# Antibody variants against an Aha1-like domain protein

The target was the Activator of Hsp90 ATPase homologue 1/2-like C-terminal domain-containing protein from Pseudomonadota.

Target sequence: MLTQPSLTLARRLKAPASKVFEAWTDPTKIVQWFGPGHTIGDSVKADMDVRVGGHFKINFSTDDGQSHQVGGKYLEVTPYQRLVFSWAWHSTPERVSQVTVVLREEGDVTLLTLTHDKFFDEAARDGHKRGWTGTLDKLEKFFA

Starting antibody Fv, numbered sequentially along each chain: VH: QITLKESGPTLVKPTQTLTLTCTVSGFQLTYFAVHWIRQPPGKALEWLGVIEEDGDTKYNAAFMSRLTITKDNSKNQVVLTMNNMDPVDTATYYCARQSNFFDHFAYWGQGTLVTVSS VL: DIQMTQSPSSLSASVGDRVTITCKASQDIFDYAAWYQQKPGKAPKLLIYDAYNRMTGVPDRFSGSGYGTDFTFTISSLQPEDIATYFCQQESGGIFTFGQGTKLEIK

Co-folded model of the target and the binder:
């Protein structure tokens, strides 16, 4: 019973899995699409060492006057198929959650499934669902 | 420019149903939760409830039997319906946008005073 | 449900004074506290979120601290434009609660 809260979102992306994986693992690509719905234009910055045990950090600003920094450690890096990484905001570094991105090619598209689990509480899960919804819609447009 | 604006009747008789509309601009309801919060004259703010980006709702237990929040994403409208109004429900009613990742309200409507009296 | 007990209910201080307002949560809310300024006839304005973080454009004389159940909001040097009512706010389980407010006046 009580499992920590989790969320799952999915998108079908018009790209091969190799390009979708690159969008998540190349800092020059991720800065072009990452961020919740009202992320300020060129505010996204990424520093990433994409290997098991490597760390990442993403900074961005939102239109409500807030600045955000999130980071974590890669737990699994399986090219074109799967990424697993930890996730914590700089302001609450003890609140570590986990993101799993799974890619499956389906003909001309790649099905991306994002699972974010091990949230501190339901409020954190609900807030990240809002943020990921906008972020993944931008990823879909990135490949449109 | 991000705005929220409450509209609806300013006077309601006891037992009637209140319907207030929050019209938003500068952001999409598909990406943000919107809350209703009220403030009786001279008193504290009272949280009433939320409609999430996906349409799920949560309500303050004290009001949930008579409170409904709905939305129309294409019209940029969030609607509060509150049944069986009583003079103690006299308050300024606000809608507010929750931060995308966090639990704070940076953007509020200017509020609308609703008076419940015969 | 979680209660937020704010004190004092009113406060009078001189320009330049250090002002401290406290909120006590009835159970652990970690750092999920926010502080708002409300001037008469206006909606609340968010000053501090997650107990410590100032919103962009908020003067650095405003600060917050705390973790768990005890939270403090401080104005380091009171200015005439700081006359307002101040509220704390918590979130737990998707449920939001506000403190009773502190009415701040200048002597």
């Amino acid at each position: 019973m009580l499992t920590q809260p989790s969320l799952t979102l999915a998108r079908r992306l018009k790209a091969p899995a190799s390009k979708v994986f690159e969008a998540w693992t190349d800092p020059t690509k991720i800065v072009q699409w990452f961020g919740p719905g009202h992320t300020i234009g060129d505010s996204v910055k990424a520093d990433m060492d994409v290997r098991v045990g490597g760390h990442f950090k993403i900074n961005f600003s939102t239109d409500d006057g807030q600045s955000h920094q999130v980071g974590g450690k890669y737990l699994e890096v399986t090219p074109y198929q799967r990424l697993v990484f930890s996730w914590a905001w700089h302001s609450t570094p003890e609140r570590v959650s986990q993101v799993t991105v799974v890619l499956r090619e389906e003909g001309d598209v790649t099905l991306l499934t994002l699972t974010h689990d091990k949230f501190f509480d339901e409020a954190a899960r609900d807030g990240h669902k809002r943020g990921w919804t906008g972020t993944l819609d931008k990823l879909e447009k990135f490949f449109a | 420019q991000i705005t929220l604006k409450e509209s609806g009747p300013t006077l309601v008789k006891p037992t009637q149903t209140l319907t207030l509309t929050c019209t938003v601009s500068g952001f999409q309801l598909t990406y943000f939760a919107v809350h209703w919060i009220r403030q009786p004259p001279g008193k504290a703010l009272e949280w009433l409830g939320v409609i999430e980006e996906d349409g799920d709702t949560k309500y303050n237990a004290a009001f949930m039997s008579r409170l409904t929040i709905t939305k129309d994403n294409s019209k940029n409208q969030v609607v509060l319906t509150m049944n069986n109004m009583d003079p103690v429900d006299t308050a300024t009613y606000y809608c507010a946008r929750q931060s995308n990742f966090f639990d704070h309200f940076a953007y509020w409507g200017q509020g609308t005073l609703v008076t419940v009296s015969s | 449900d979680i209660q937020m007990t704010q004190s004092p209910s009113s406060l009078s201080a001189s320009v330049g004074d250090r002002v401290t307002i406290t909120c006590k949560a009835s159970q652990d809310i970690f750092d999920y506290a926010a502080w708002y300024q409300q001037k008469p006839g206006k909606a609340p304005k968010l000053l501090i979120y997650d107990a410590y973080n100032r919103m962009t454009g908020v003067p650095d004389r405003f600060s917050g601290s705390g973790y768990g159940t005890d939270f403090t909001f401080t104005i380091s040097s009171l200015q005439p434009e700081d006359i307002a009512t101040y509220f704390c706010q918590q979130e737990s389980g998707g449920i939001f609660t506000f403190g009773q407010g502190t009415k701040l006046e200048i002597k």

All structures and binding effects below are computed predictions, and experiments might show otherwise.

## Round 1: heavy-chain E53V + N100H

E53V + N100H scored far above the start and became the working design. In CDR-H2, Val53 lay against target Arg130, as glutamate had. In CDR-H3, His100 kept asparagine's contact with target Pro36 and backbone hydrogen bond to Arg130, while trading packing against Arg130 for a hydrogen bond to the Gly37 backbone. Heavy-chain Lys58 lost its salt bridge to target Asp126. The compact valine, the polar ring or both could account for the gain.

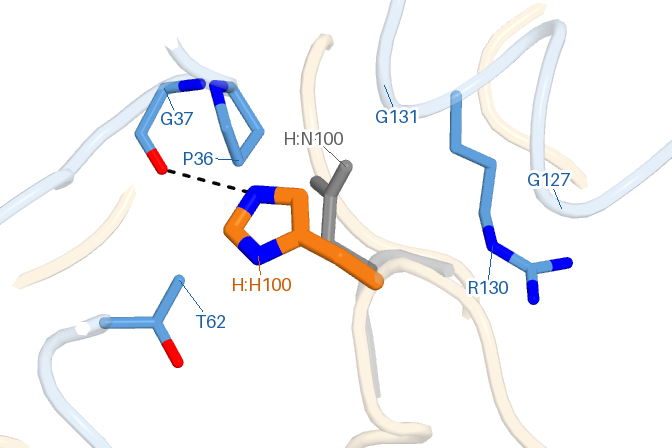
Heavy-chain N100H is shown with the old side chain gray, the new one orange, and target residues, including Pro36, Gly37 and Arg130, blue. Dashes in these pictures mark polar contacts in a single prediction; only those that persist from model to model count as bonds in the text.

## Round 2: heavy-chain H100L

H100L ranked lower than the working design and was dropped. Leucine still touched target Pro36 and made the backbone hydrogen bond to Arg130, but its hydrocarbon side chain could not replace histidine's bond to Gly37. This suggested that the site rewarded hydrogen bonding as well as packing.

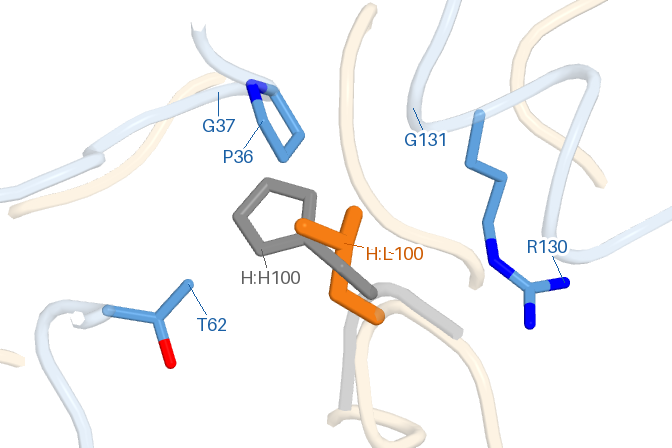
Heavy-chain H100L is shown near target Pro36, Gly37 and Arg130.

## Round 3: heavy-chain V53W

The predicted effect of V53W was strongly negative, so valine stayed. Valine had rested against target Arg130, whereas the tryptophan variant could not be placed reliably on the target. The indole may have been too large to fit beside that helix.

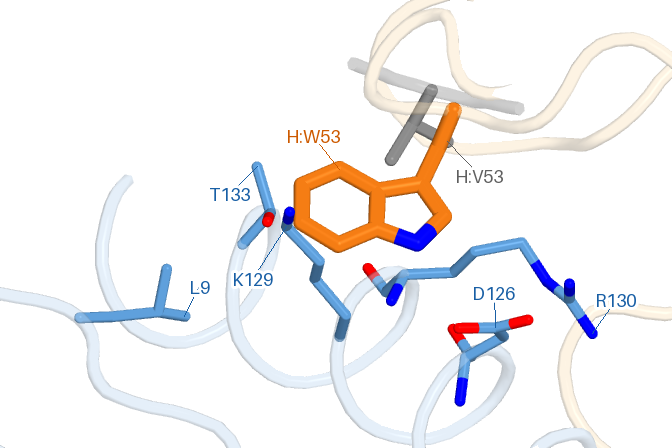
Heavy-chain V53W is overlaid on the earlier design's pose, beside target Asp126, Lys129, Arg130 and Thr133.

## Round 4: heavy-chain D103Q

With D103Q the modelled interface improved greatly, and the edit was kept. In CDR-H3, aspartate had only grazed target Ala123, while glutamine settled against it. Heavy-chain Gln98 lost contact with target Arg130. Such modest changes hardly explained the size of the gain; removing a negative charge near a target stretch bearing Asp121 and Asp126 may also have mattered.

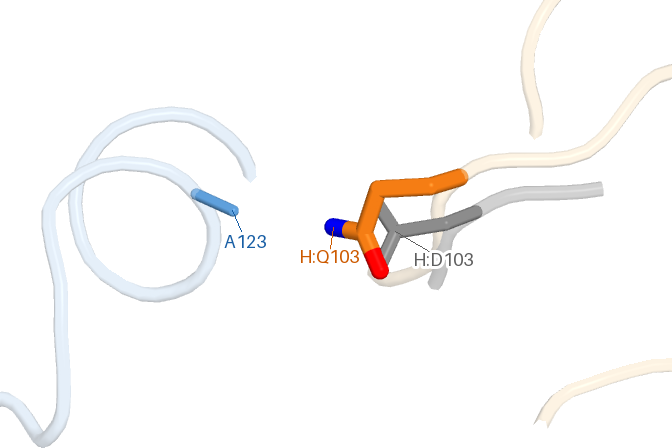
Heavy-chain D103Q is shown beside target Ala123.

## Round 5: heavy-chain H100F + light-chain Y32S

Heavy-chain H100F + light-chain Y32S scored far below the working design and was discarded. Phe100 still met target Pro36 but lacked histidine's hydrogen bond to Gly37. In CDR-L1, Tyr32 had hydrogen-bonded to target Asp121 and leaned on it and Ala123; the short serine made no lasting contact. Either loss could have contributed.

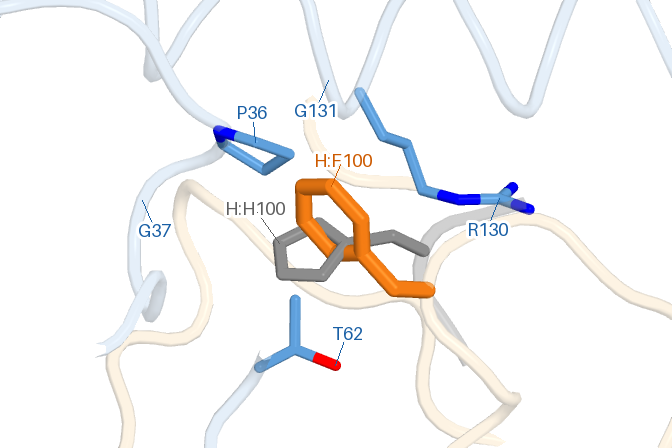
Heavy-chain H100F appears with target Pro36, Gly37, Arg130 and Gly131.

## Round 6: light-chain Y32K

Y32K was predicted to be helpful and joined the working design. Lysine replaced tyrosine's packing and hydrogen bond with a salt bridge to target Asp121. Unlike serine, it offered both reach and positive charge, plausibly useful with light-chain Glu91 close to the same aspartate. Heavy-chain His100 also switched its hydrogen bond from target Gly37 to Asp63 and gained contact with Thr62.

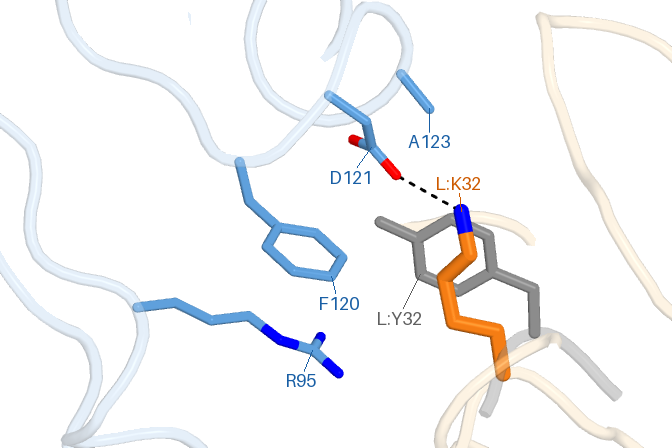
Light-chain Y32K is shown with target Arg95, Phe120, Asp121 and Ala123.

## Round 7: heavy-chain Q98E + F101Y

Q98E + F101Y ranked about level with the working design and was not adopted. In CDR-H3, Glu98 added a salt bridge to glutamine's contact with target Arg130. Tyr101 retained phenylalanine's contacts with target Pro36, Trp89, His128 and Gly131 but lost Phe60. A gain and a loss may have cancelled, or neither edit may have mattered much.

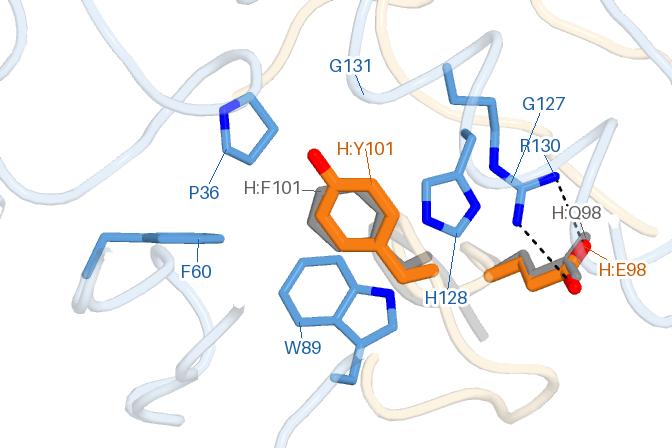
Heavy-chain Q98E + F101Y is shown among target Pro36, Phe60, Trp89, His128 and Arg130.

## Round 8: heavy-chain Q28S

Q28S was predicted to be harmless but offered no advantage, so glutamine remained. In CDR-H1, Gln28 had only brushed target His38, and Ser28 formed a backbone hydrogen bond to it. Glutamine had made that bond in other variants, so the side chain probably mattered little.

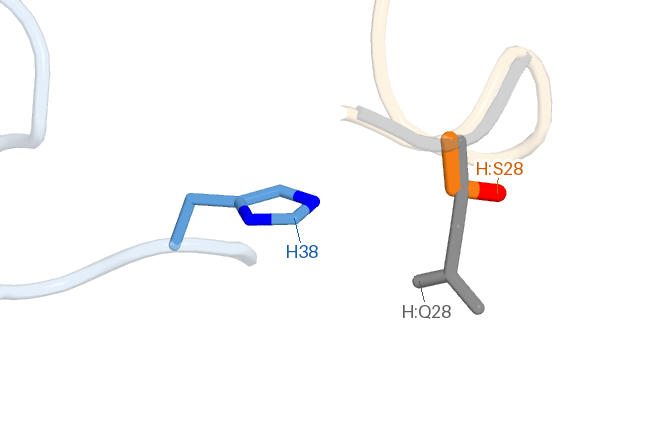
Heavy-chain Q28S appears next to target His38.

## Round 9: heavy-chain Y31W

The modelled interface deteriorated with Y31W, which was set aside. In CDR-H1, Tyr31 had lain across target Gly37, Thr133, Gly134 and Asp137, hydrogen-bonding to the last. Tryptophan kept that bond but exchanged packing against Asp137 for His38. Heavy-chain His100 lost target Thr62 and Asp63, and heavy-chain Phe102 lost target Trp89, suggesting that the larger ring disturbed CDR-H3.

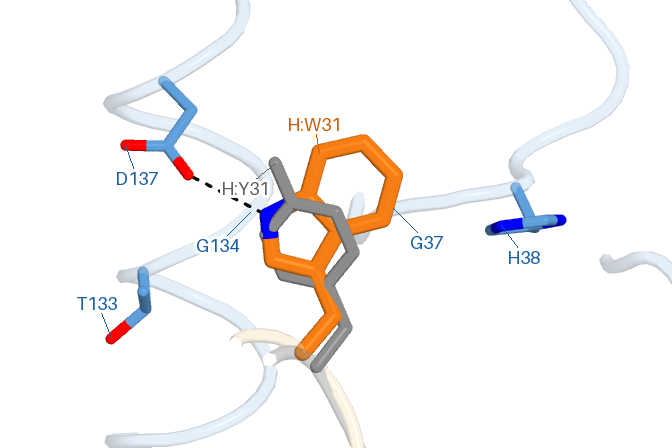
Heavy-chain Y31W is shown with target Gly37, His38, Thr133, Gly134 and Asp137.

## Round 10: heavy-chain Y31H + H100R

Y31H + H100R ranked far lower than the working design, and neither edit was kept. Tyr31 had hydrogen-bonded to target Asp137, and His100 to target Asp63 and Arg130. The variant had no dependable binding pose, so its contacts could not explain the decline or assign it to either edit.

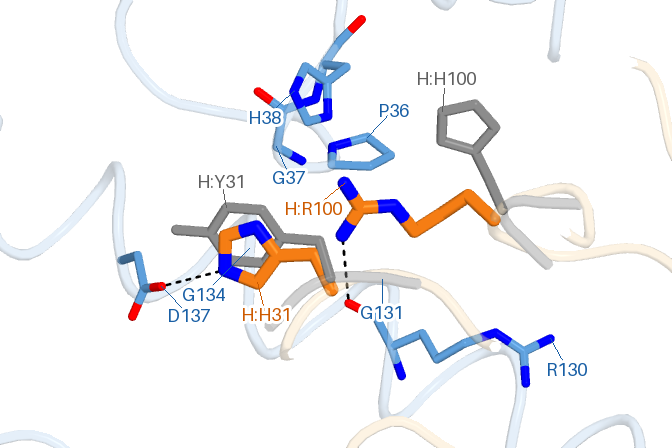
Heavy-chain Y31H + H100R is drawn with target Pro36, His38, Arg130 and Asp137.

## Round 11: heavy-chain Q103H + Y107K

Q103H + Y107K had a negative predicted effect, leaving the working design unchanged. His103 scarcely reached target Ala123, against which glutamine had rested. At the end of CDR-H3, Lys107 touched target Asp64 as tyrosine had, without forming a salt bridge. The weaker Ala123 contact echoed that of the original heavy-chain Asp103, although the two edits' effects could not be separated.

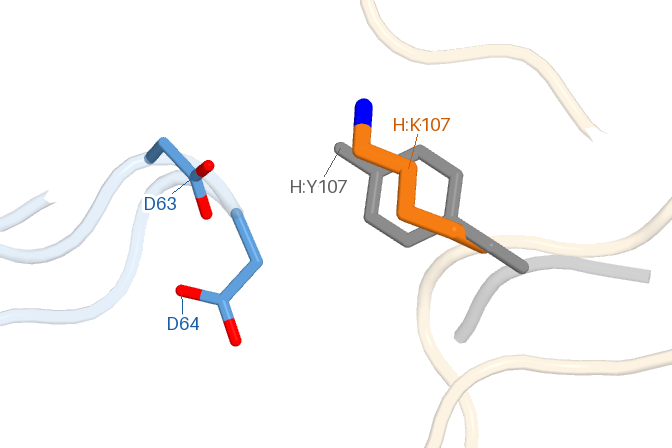
Heavy-chain Y107K is shown beside target Asp63 and Asp64.

## Round 12: heavy-chain G26R + E52P

G26R + E52P was predicted to be very harmful and was rejected. In CDR-H1, position 26 only skimmed target His38 as either residue. In CDR-H2, Glu52 had formed a salt bridge with target Arg130, whereas proline held no stable contact. The lost bridge and proline's backbone constraint were plausible causes, but an effect of Arg26 could not be excluded.

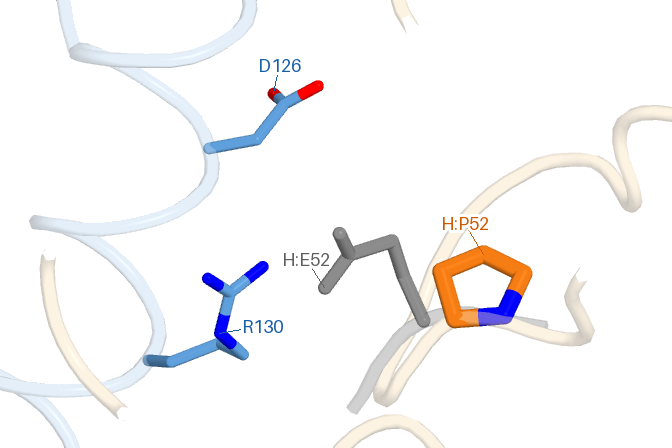
Heavy-chain E52P appears with target Asp126 and Arg130.

## Round 13: heavy-chain E52K

E52K scored below the working design, so glutamate was retained. Glu52 had paired with target Arg130 despite lying near the like-charged Asp126. Lysine paired with Asp126 instead, and heavy-chain Asp54 lost its packing against target Lys129. The bridge to Arg130, missing with both lysine and proline, appeared to be the more valuable one.

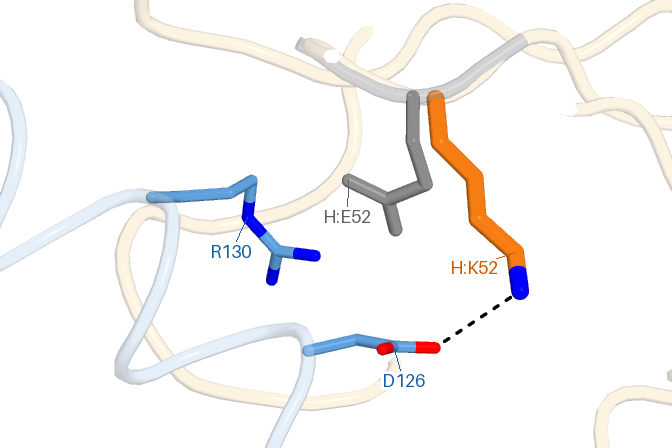
Heavy-chain E52K is shown near target Asp126 and Arg130.

## Round 14: heavy-chain R97Y

With R97Y the modelled interface deteriorated sharply, and the edit was dropped. At the base of CDR-H3, Arg97 had formed a salt bridge with target Asp63. Tyrosine instead touched and hydrogen-bonded to target Asp64, while heavy-chain Ile2 and His100 also lost their contacts with Asp63. A neutral ring apparently could not sustain the interactions around that carboxylate.

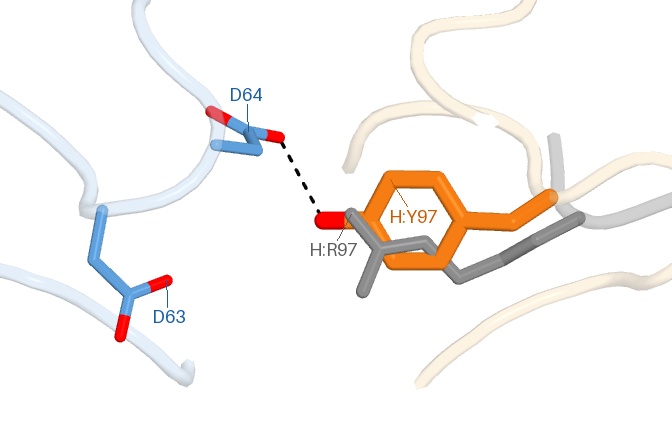
Heavy-chain R97Y is drawn beside target Asp63 and Asp64.

## The final design and what the predictions favored

The best design carried heavy-chain E53V + N100H + D103Q and light-chain Y32K. It ranked far higher than the start, and its interface was predicted with confidence.

Final sequence: VH: QITLKESGPTLVKPTQTLTLTCTVSGFQLTYFAVHWIRQPPGKALEWLGVIEVDGDTKYNAAFMSRLTITKDNSKNQVVLTMNNMDPVDTATYYCARQSHFFQHFAYWGQGTLVTVSS VL: DIQMTQSPSSLSASVGDRVTITCKASQDIFDKAAWYQQKPGKAPKLLIYDAYNRMTGVPDRFSGSGYGTDFTFTISSLQPEDIATYFCQQESGGIFTFGQGTKLEIK

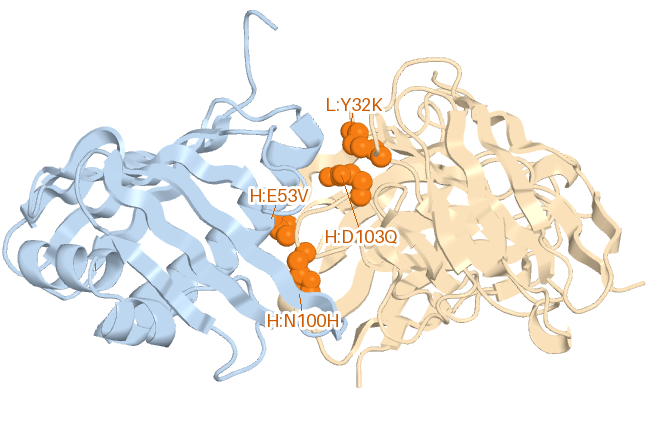
The final complex is shown with the target pale blue, the binder pale orange and side chains that differ from the start as orange spheres.

The predictions favored specific charge pairs: heavy-chain Arg97 with target Asp63, heavy-chain Glu52 with target Arg130, and light-chain Lys32 with target Asp121. Salt bridges from heavy-chain Asp54 to target Lys129 and from light-chain Asp31 to target Arg95 were also present, though untested by edits.

Heavy-chain Phe101 and Phe102 supplied aromatic packing around target Trp89. Elsewhere in the heavy chain, the favored combination had a hydrogen-bonding histidine at 100, a neutral glutamine at 103 reaching target Ala123, a tyrosine at 31 bonding to target Asp137, and a compact valine at 53.

The predictions argued against tryptophan at heavy-chain 31 or 53, a purely nonpolar side chain at 100, charge reversal at 52 and tyrosine in place of Arg97. A new hydrogen bond or salt bridge did not by itself raise predicted affinity, particularly when it displaced an existing charge pair.